User: I have a nanobody designed against a sortase from a Chloroflexota bacterium. How does it sit?

Target: MTVPDFGIDLPVVSSQLEVPGNPPSYPLCDVAQYLTSFSQPGEEGTVYIYGHAREGMLLRLLQESLQKNGAALLGARVEVDTSDGQTYVYLIDLVKRHARDFSIAEELAQGEEQVVLQTSEGPTGTVPKLQVGARLVETSPTPADRPPPKPKPTVCA

Starting design: EVQLQASGGGFVQPGGSLRLSCAASGSIFRLGAMGWFRQAPGKEREFVSAIRTGGSGTSYYADSVKGRFTISRDNSKNTVYLQMNSLRAEDTATYYCAPNFPAALFPSDRYWGQGTQVTVSS

Modelled complex:
């Protein structure tokens, strides 16, 4: 997953299904995590990806959200490469600060596709999250000069 | 506020069967997965089963219920079901349905209704 205009380039790993109400597992470093309980790229609905707000990860999304309510993020590309050789291109059309639920996905109209990028707005494990929503605009074959990622997730504090 | 109400609970003897059902709104059902959860008095809520609402409908089960419980869906009615067979006293709990989101991201009571009581007793 990339957000080229903001220097974000993270391999994406799957997240396990979890029991609501249990303590959360800490997000991994050096990867973004895809929620398998949401839609997949190419399906109607929301592709949901989350990661840390730290340098080399999603910190730039948080930093930009603090300036003019994230106005600079609007219209930027989000690209998701899938293992079947497709690249899904989305354009950011929503910056939802202080999010406390998944209503961004619930409010998506029937038949639409989006990706949501989520990161924390405060200390690790705090509830208000930044959600950046982007609508699907293009699907194309992944360029041959873009190798598959080799994710090296680490446990970090 | 979006609360989901499970139905179909009751009293049953050990070895008996019950079928639970849960109808959701289209917007909730389209989130991608629905789950069944249960909570016994004095215990934390635990995962029972989940089913993807898109694609082939892959199903998941907690180890304690594998082979005894079957989750299913009817996408035309935005409804999920839990067929519970070979019930044991340890299955006694209030059963809830909800979207199967990782709680890691948002601890939330917004989807939990009253649930439906299942009591397995001789």
């Amino acid at each position: 997953m990339t957000v080229p205009d903001f220097g974000i380039d993270l391999p994406v790993v799957s997240s396990q299904l979890e029991v609501p109400g249990n303590p959360p597992s800490y997000p991994l470093c050096d990867v973004a995590q895809y929620l398998t309980s949401f839609s997949q790229p190419g399906e109607e609905g929301t592709v949901y990806i989350y990661g840390h707000a730290r340098e080399g990860m999603l910190l730039r999304l948080l930093q930009e959200s603090l300036q003019k309510n994230g106005a600079a993020l609007l219209g930027a590309r989000v690209e998701v490469d899938t293992s079947d050789g497709q690249t899904y291109v989305y354009l950011i059309d929503l910056v939802k600060r202080h999010a406390r639920d998944f209503s961004i996905a619930e409010e998506l109209a029937q038949g639409e596709e989006q990706v949501v990028l989520q990161t924390s707005e405060g200390p690790t494990g705090t509830v208000p999250k930044l959600q950046v929503g982007a609508r699907l605009v293009e699907t194309s074959p992944t360029p041959a000069d873009r190798p598959p990622p080799k994710p090296k997730p680490t446990v970090c504090a | 506020e979006v609360q989901l109400q499970a139905s179909g609970g009751g009293f049953v003897q050990p070895g008996g069967s019950l079928r639970l059902s849960c109808a959701a709104s289209g917007s909730i059902f389209r989130l991608g997965a629905m789950g069944w959860f249960r909570q016994a008095p004095g215990k934390e809520r635990e995962f029972v089963s989940a089913i993807r609402t898109g694609g082939s409908g892959t199903s998941y089960y907690a180890d304690s219920v594998k082979g005894r419980f079957t989750i299913s869906r009817d996408n035309s009615k935005n409804t999920v079901y839990l067929q519970m067979n070979s019930l044991r006293a340890e299955d006694t709990a209030t059963y809830y349905c909800a979207p199967n989101f990782p709680a890691a991201l948002f601890p939330s009571d917004r989807y939990w209704g009253q649930g439906t009581q299942v009591t397995v007793s001789s």

Expert: The structures and binding outcomes here are all computed, and none is measured in an assay. Numbering runs sequentially along each chain, without an antibody scheme.

The binder's CDR3 lies across target Leu35, Phe38 and the loop from Ala99 to Phe102. CDR1 meets the helix bearing target Ala105 and Glu106, CDR2 hydrogen-bonds to the backbone of target Thr36 and Phe38, and the framework rests against target Leu17, Val19 and Pro20.

User: Binder Arg110, in CDR3, forms salt bridges with target Asp101 and Glu106. Is Arg110→Met worse at binding than the starting design?

Expert: Yes, it is predicted to be worse, and it has no reliable placement on the target. Methionine is long but uncharged, so losing the attraction to those acids is the likely cost.

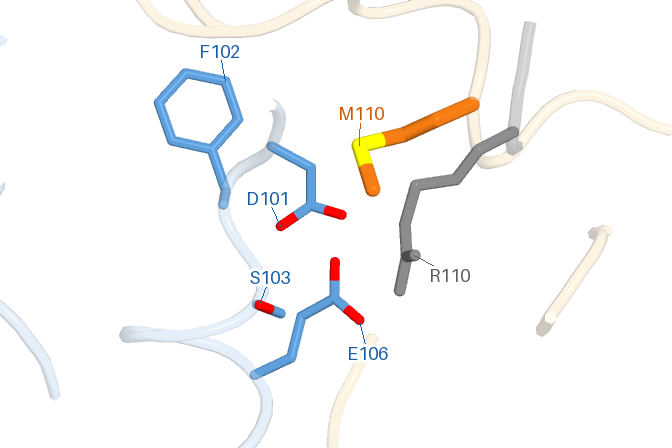
Arg110→Met laid onto the earlier pose near target Asp101 and Glu106, with the old side chain gray, the new one orange and target residues blue. The close-ups each come from a single predicted structure, whose polar contacts are dashed; the text counts only contacts that most of the models share.

User: I only have budget for improvements. Does Arg110→Glu, at the same salt bridges, qualify?

Expert: It doesn't; predicted binding goes down, and the arrangement is again uncertain. Glutamate would bring negative charge to an acidic patch, which probably prefers a positive partner. The starting design remains the running best.

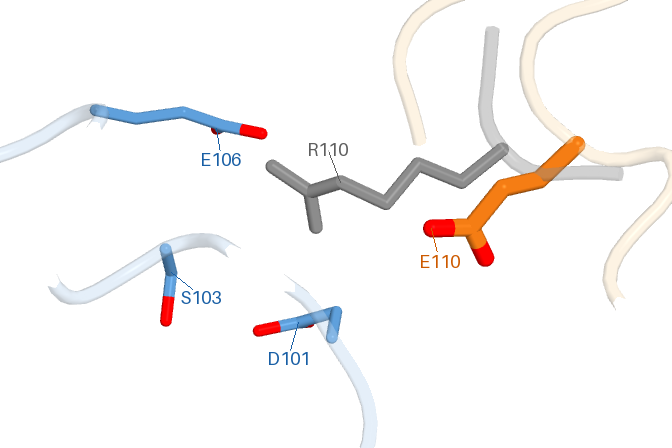
Arg110→Glu with target Asp101, Ser103 and Glu106.

User: In CDR1, Arg30 pairs with target Glu44 and touches Gln110, while Leu31 lies against target Ala105 and Glu106. Does Arg30→Lys/Leu31→Val weaken binding?

Expert: Yes, in the prediction it does, and no dependable pose emerges. Lysine keeps the charge with different geometry, and valine may fall short of the helix, but neither swap can be blamed individually.

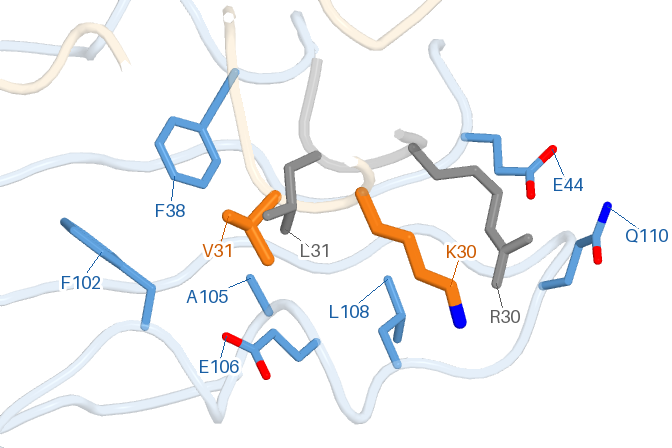
Arg30→Lys/Leu31→Val with target Glu44, Ala105, Glu106 and Gln110.

User: Binder Phe101, in CDR3, sits against target Phe38 and Phe102. Does Phe101→Ile make the association less stable?

Expert: No, the modelled association becomes more stable, and this design is now the running best. Isoleucine touches the same target rings, so the contacts alone don't explain the gain. A compact, branched hydrophobe may simply fit there more comfortably.

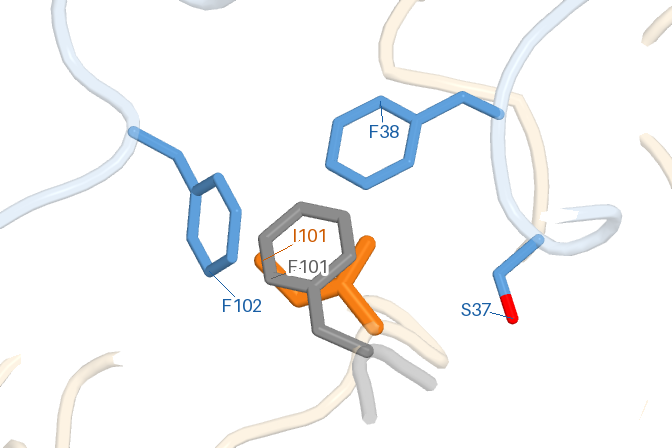
Phe101→Ile with target Ser37, Phe38 and Phe102.

User: Ala50, in CDR2, has no lasting contact with the target. Before I put Ala50→Pro on the order sheet, does it hurt binding?

Expert: Yes, predicted binding suffers badly, and the binder's position becomes uncertain. With no contact to lose, the cause may be internal: proline lacks a backbone NH and could distort the strand supporting CDR2.

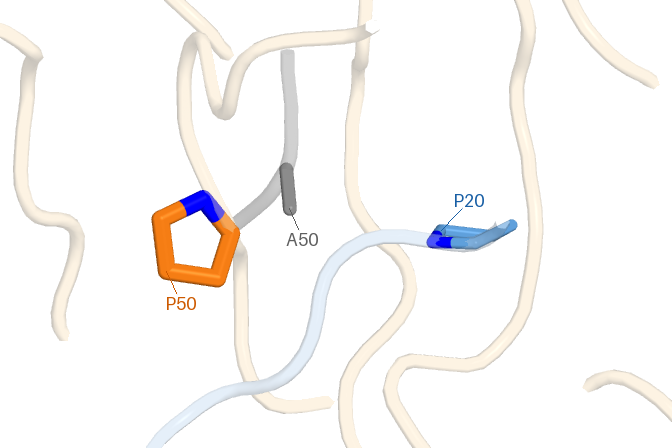
Ala50→Pro with target Pro20.

User: Back to binder Ile101, against target Phe38 and Phe102. Does binding get worse or better with Ile101→Ala?

Expert: Much worse, the prediction says. Alanine still touches target Phe38 but no longer reaches Phe102. Although isoleucine improves on phenylalanine, a lone methyl group seems too small for the space.

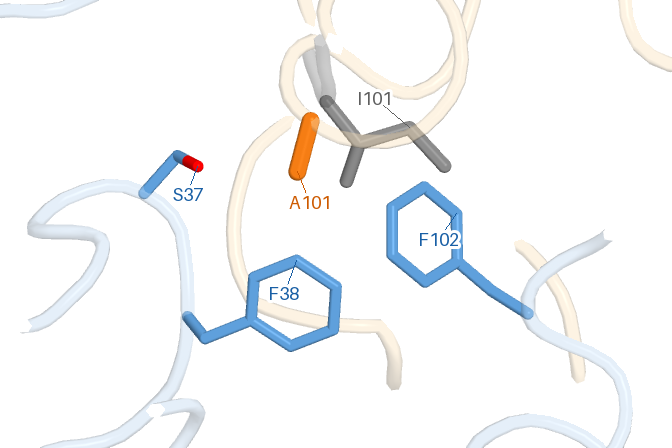
Ile101→Ala with target Ser37, Phe38 and Phe102.

User: Binder Leu31 rests on target Ala105 and Glu106. Is Leu31→His worse than the running best?

Expert: Yes, it is predicted to be far worse, with no trustworthy pose. A rigid, polar ring is probably a poor substitute for leucine's nonpolar surface against this helix.

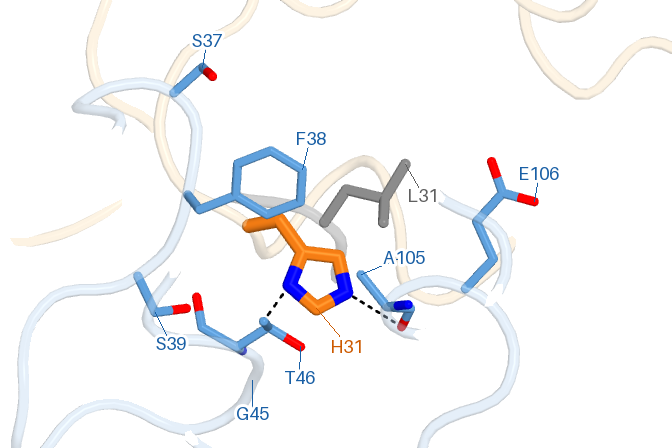
Leu31→His with target Phe38, Ser39, Ala105 and Glu106.

User: Asn100, in CDR3, hydrogen-bonds through its backbone to target Ser37. Does Asn100→Val qualify for my budget?

Expert: It doesn't; predicted binding is about flat. Valine keeps the bond and adds side contact with target Leu17 and Ser37, without evident benefit. The backbone seems to matter more here than the side chain. The running best keeps Asn100.

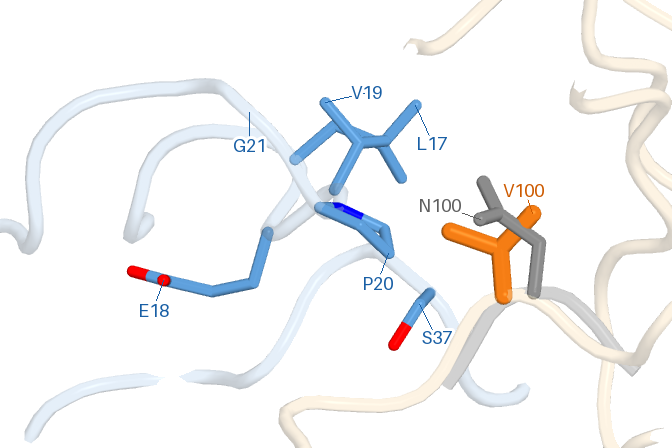
Asn100→Val with target Leu17 and Ser37.

User: Phe106, in CDR3, nestles against target Ala99 through Phe102, plus Val127 and Lys129. Does Phe106→Tyr weaken binding?

Expert: Yes, it is expected to. Tyrosine gains hydrogen bonds to target Tyr48, Gln118 and Gln131 and stays against Arg100 through Phe102, but loses Ala99, Val127 and Lys129. The new bonds perhaps fail to repay the lost packing and the cost of stripping water from the hydroxyl.

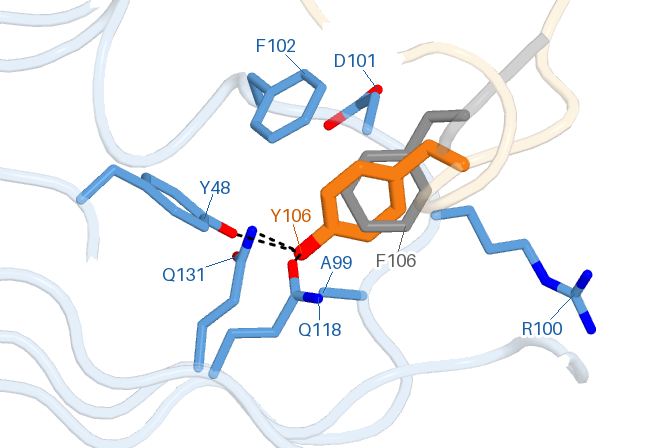
Phe106→Tyr with target Tyr48, Phe102, Gln118 and Gln131.

User: Does Leu31→Gln, at the binder's contact with target Ala105 and Glu106, make the association less stable?

Expert: Yes, the computed association is far less stable, and its geometry is unresolved. Glutamine is near leucine in size but polar. Together with histidine, it suggests that this spot needs a hydrophobic side chain.

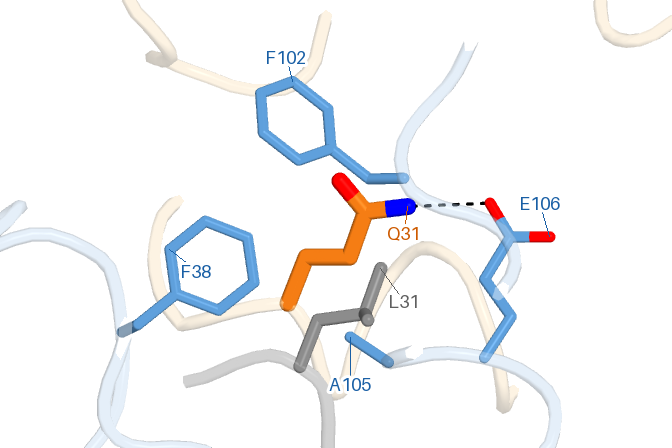
Leu31→Gln with target Phe38, Phe102, Ala105 and Glu106.

User: Binder Phe106 still occupies the site between the target's Ala99 loop, Val127 and Lys129. Would ordering Phe106→Leu hurt binding?

Expert: Yes, predicted binding suffers. Leucine keeps target Arg100 through Phe102 and Lys129 and touches Gln118, but loses Ala99 and Val127. Binder Leu105 also slips off target Phe102. The site appears to prefer a flat, nonpolar ring.

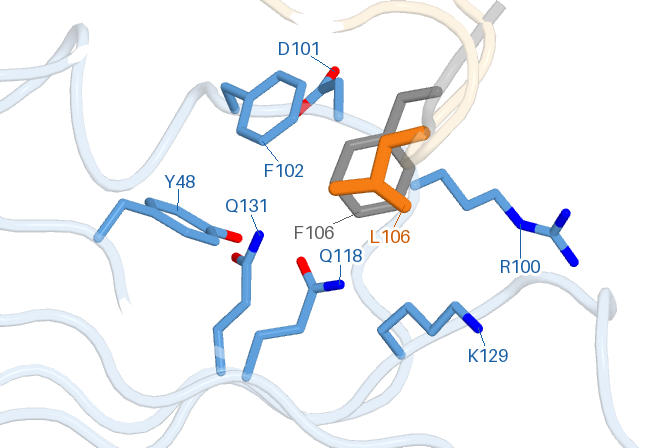
Phe106→Leu with target Arg100, Phe102, Gln118 and Lys129.

User: With binder Phe106 in that site and Arg110 now salt-bridged to target Glu106, is binding worse or better with Phe106→His/Arg110→Pro?

Expert: Much worse, by the prediction, and the complex cannot be placed with confidence. Histidine makes the ring smaller and polar, while proline removes the charge and constrains the loop. Either or both could be responsible. The running best still carries only Phe101→Ile.

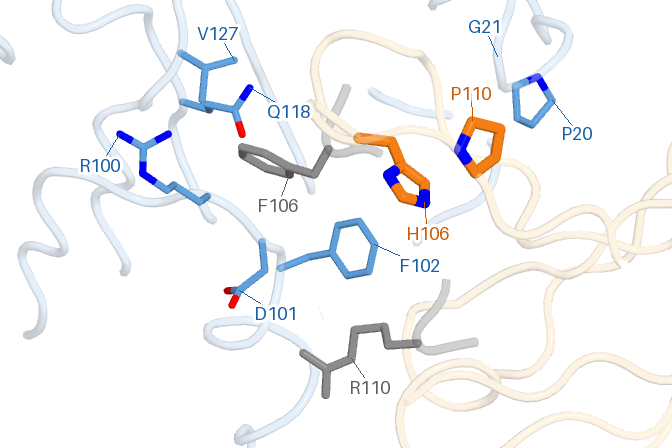
Phe106→His/Arg110→Pro with target Arg100, Asp101, Phe102 and Val127.

User: Binder Pro99, near the start of CDR3, makes no consistent target contact. Is Pro99→Phe worse than the running best?

Expert: No, it is predicted to be better, and it becomes the running best. The ring lies against target Ser37 and Phe38, plausibly filling unused space. Binder Leu31 gains a backbone hydrogen bond with target Ser39, and binder Arg52 reaches target Gln40. Meanwhile binder Ile28 leaves target Glu106, and binder Ile101 leaves target Phe38.

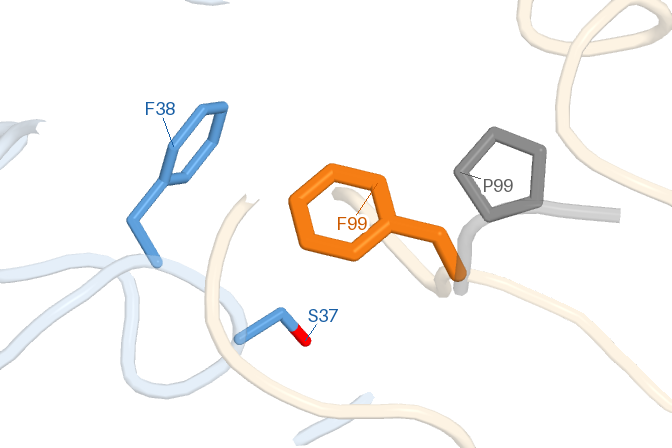
Pro99→Phe with target Ser37 and Phe38.

User: Ala103, also in CDR3, has no steady partner on the target. Does Ala103→Tyr qualify as an improvement?

Expert: It doesn't; predicted binding goes down. Tyrosine touches target Pro20, binder Glu44 meets target Asn22, and binder Tyr111 bonds to the backbone of target Phe102. However, binder Leu31 loses its bond with target Ser39. The bulky ring may shift the binder, though the contacts don't settle the cause.

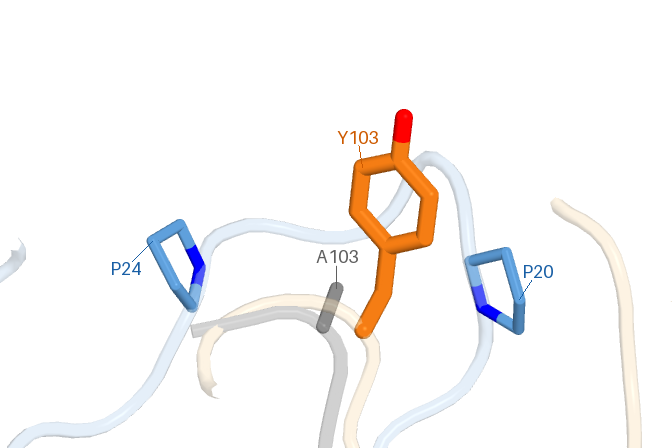
Ala103→Tyr with target Pro20 and Pro24.

User: Arg52, in CDR2, hydrogen-bonds to the backbone of target Thr36 and Phe38 and touches Gln40. Does Arg52→Asn weaken binding?

Expert: Yes, the predicted loss is large. Asparagine only grazes target Phe38 and Glu43, and those hydrogen bonds disappear. Binder Leu31 also loses its bond with target Ser39, although binder Tyr111 gains one to the backbone of target Phe102. Short and neutral, asparagine probably cannot reach the carbonyls that arginine engages.

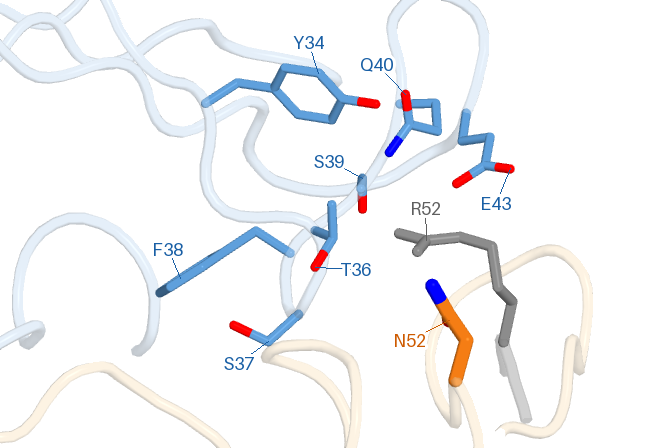
Arg52→Asn with target Thr36, Phe38, Gln40 and Glu43.

User: Binder Arg52 has those same contacts, and binder Asn100 now bonds to the backbone of target Glu18 as well as to Ser37. Does Arg52→Lys/Asn100→Pro make the association less stable?

Expert: No, the predicted association becomes more stable, making this the running best. Lysine keeps the bonds to target Thr36 and Phe38 but drops Gln40, while proline keeps the Ser37 bond and drops Glu18. Binder Ile28 regains target Glu106, and binder Tyr111 bonds to the backbone of target Phe102. Binder Leu105 and Phe106 lose target Tyr50 and Gln118, respectively. Lysine preserves reach and charge, and proline may stiffen CDR3 usefully, but their contributions cannot be separated.

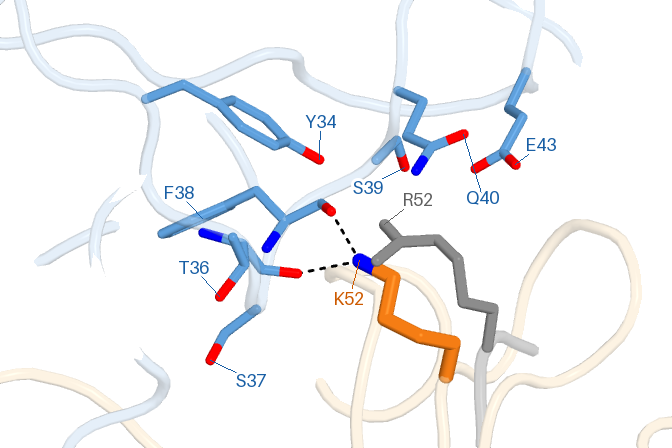
The Arg52→Lys swap with target Thr36, Phe38, Gln40 and Glu43.

User: Which design is best overall?

Expert: The one carrying Arg52→Lys/Pro99→Phe/Asn100→Pro/Phe101→Ile. It is predicted to bind far better than the start, with a confidently modelled interface.

Final design: EVQLQASGGGFVQPGGSLRLSCAASGSIFRLGAMGWFRQAPGKEREFVSAIKTGGSGTSYYADSVKGRFTISRDNSKNTVYLQMNSLRAEDTATYYCAFPIPAALFPSDRYWGQGTQVTVSS

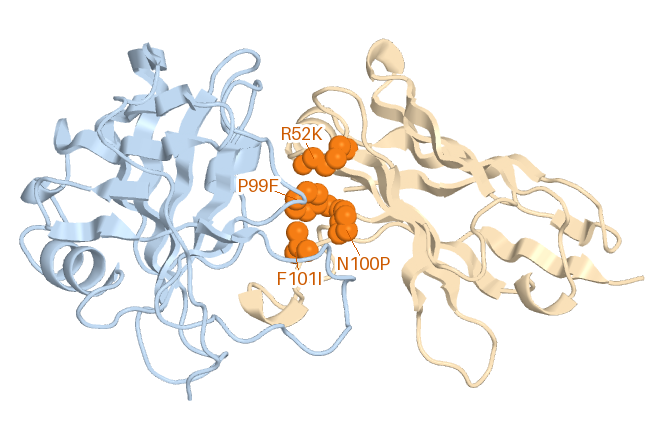
The whole final complex, with the target pale blue, the binder pale orange and side chains that differ from the start as orange spheres.

User: So what does this target want from a binder?

Expert: The predictions favor hydrophobic coverage of target Phe38 and Phe102, supplied by phenylalanine at binder position 99 and isoleucine at 101, with Leu105 alongside. Binder position 106 does best with phenylalanine against the target's Ala99 loop and Lys129, and position 31 with leucine against the helix.

Around that core, they favor arginine at binder position 110, facing target Glu106, and a long, positive side chain at 52 to reach the backbone of target Thr36 and Phe38. Binder position 100 is more tolerant, with asparagine, valine and proline all keeping the backbone bond to target Ser37.

On the binder, they argue against polar residues at 31, loss of charge at 110, short side chains at 52 or 101, proline at 50, tyrosine at 103, and tyrosine or leucine at 106. Added contacts or hydrogen bonds alone do not guarantee better predicted binding.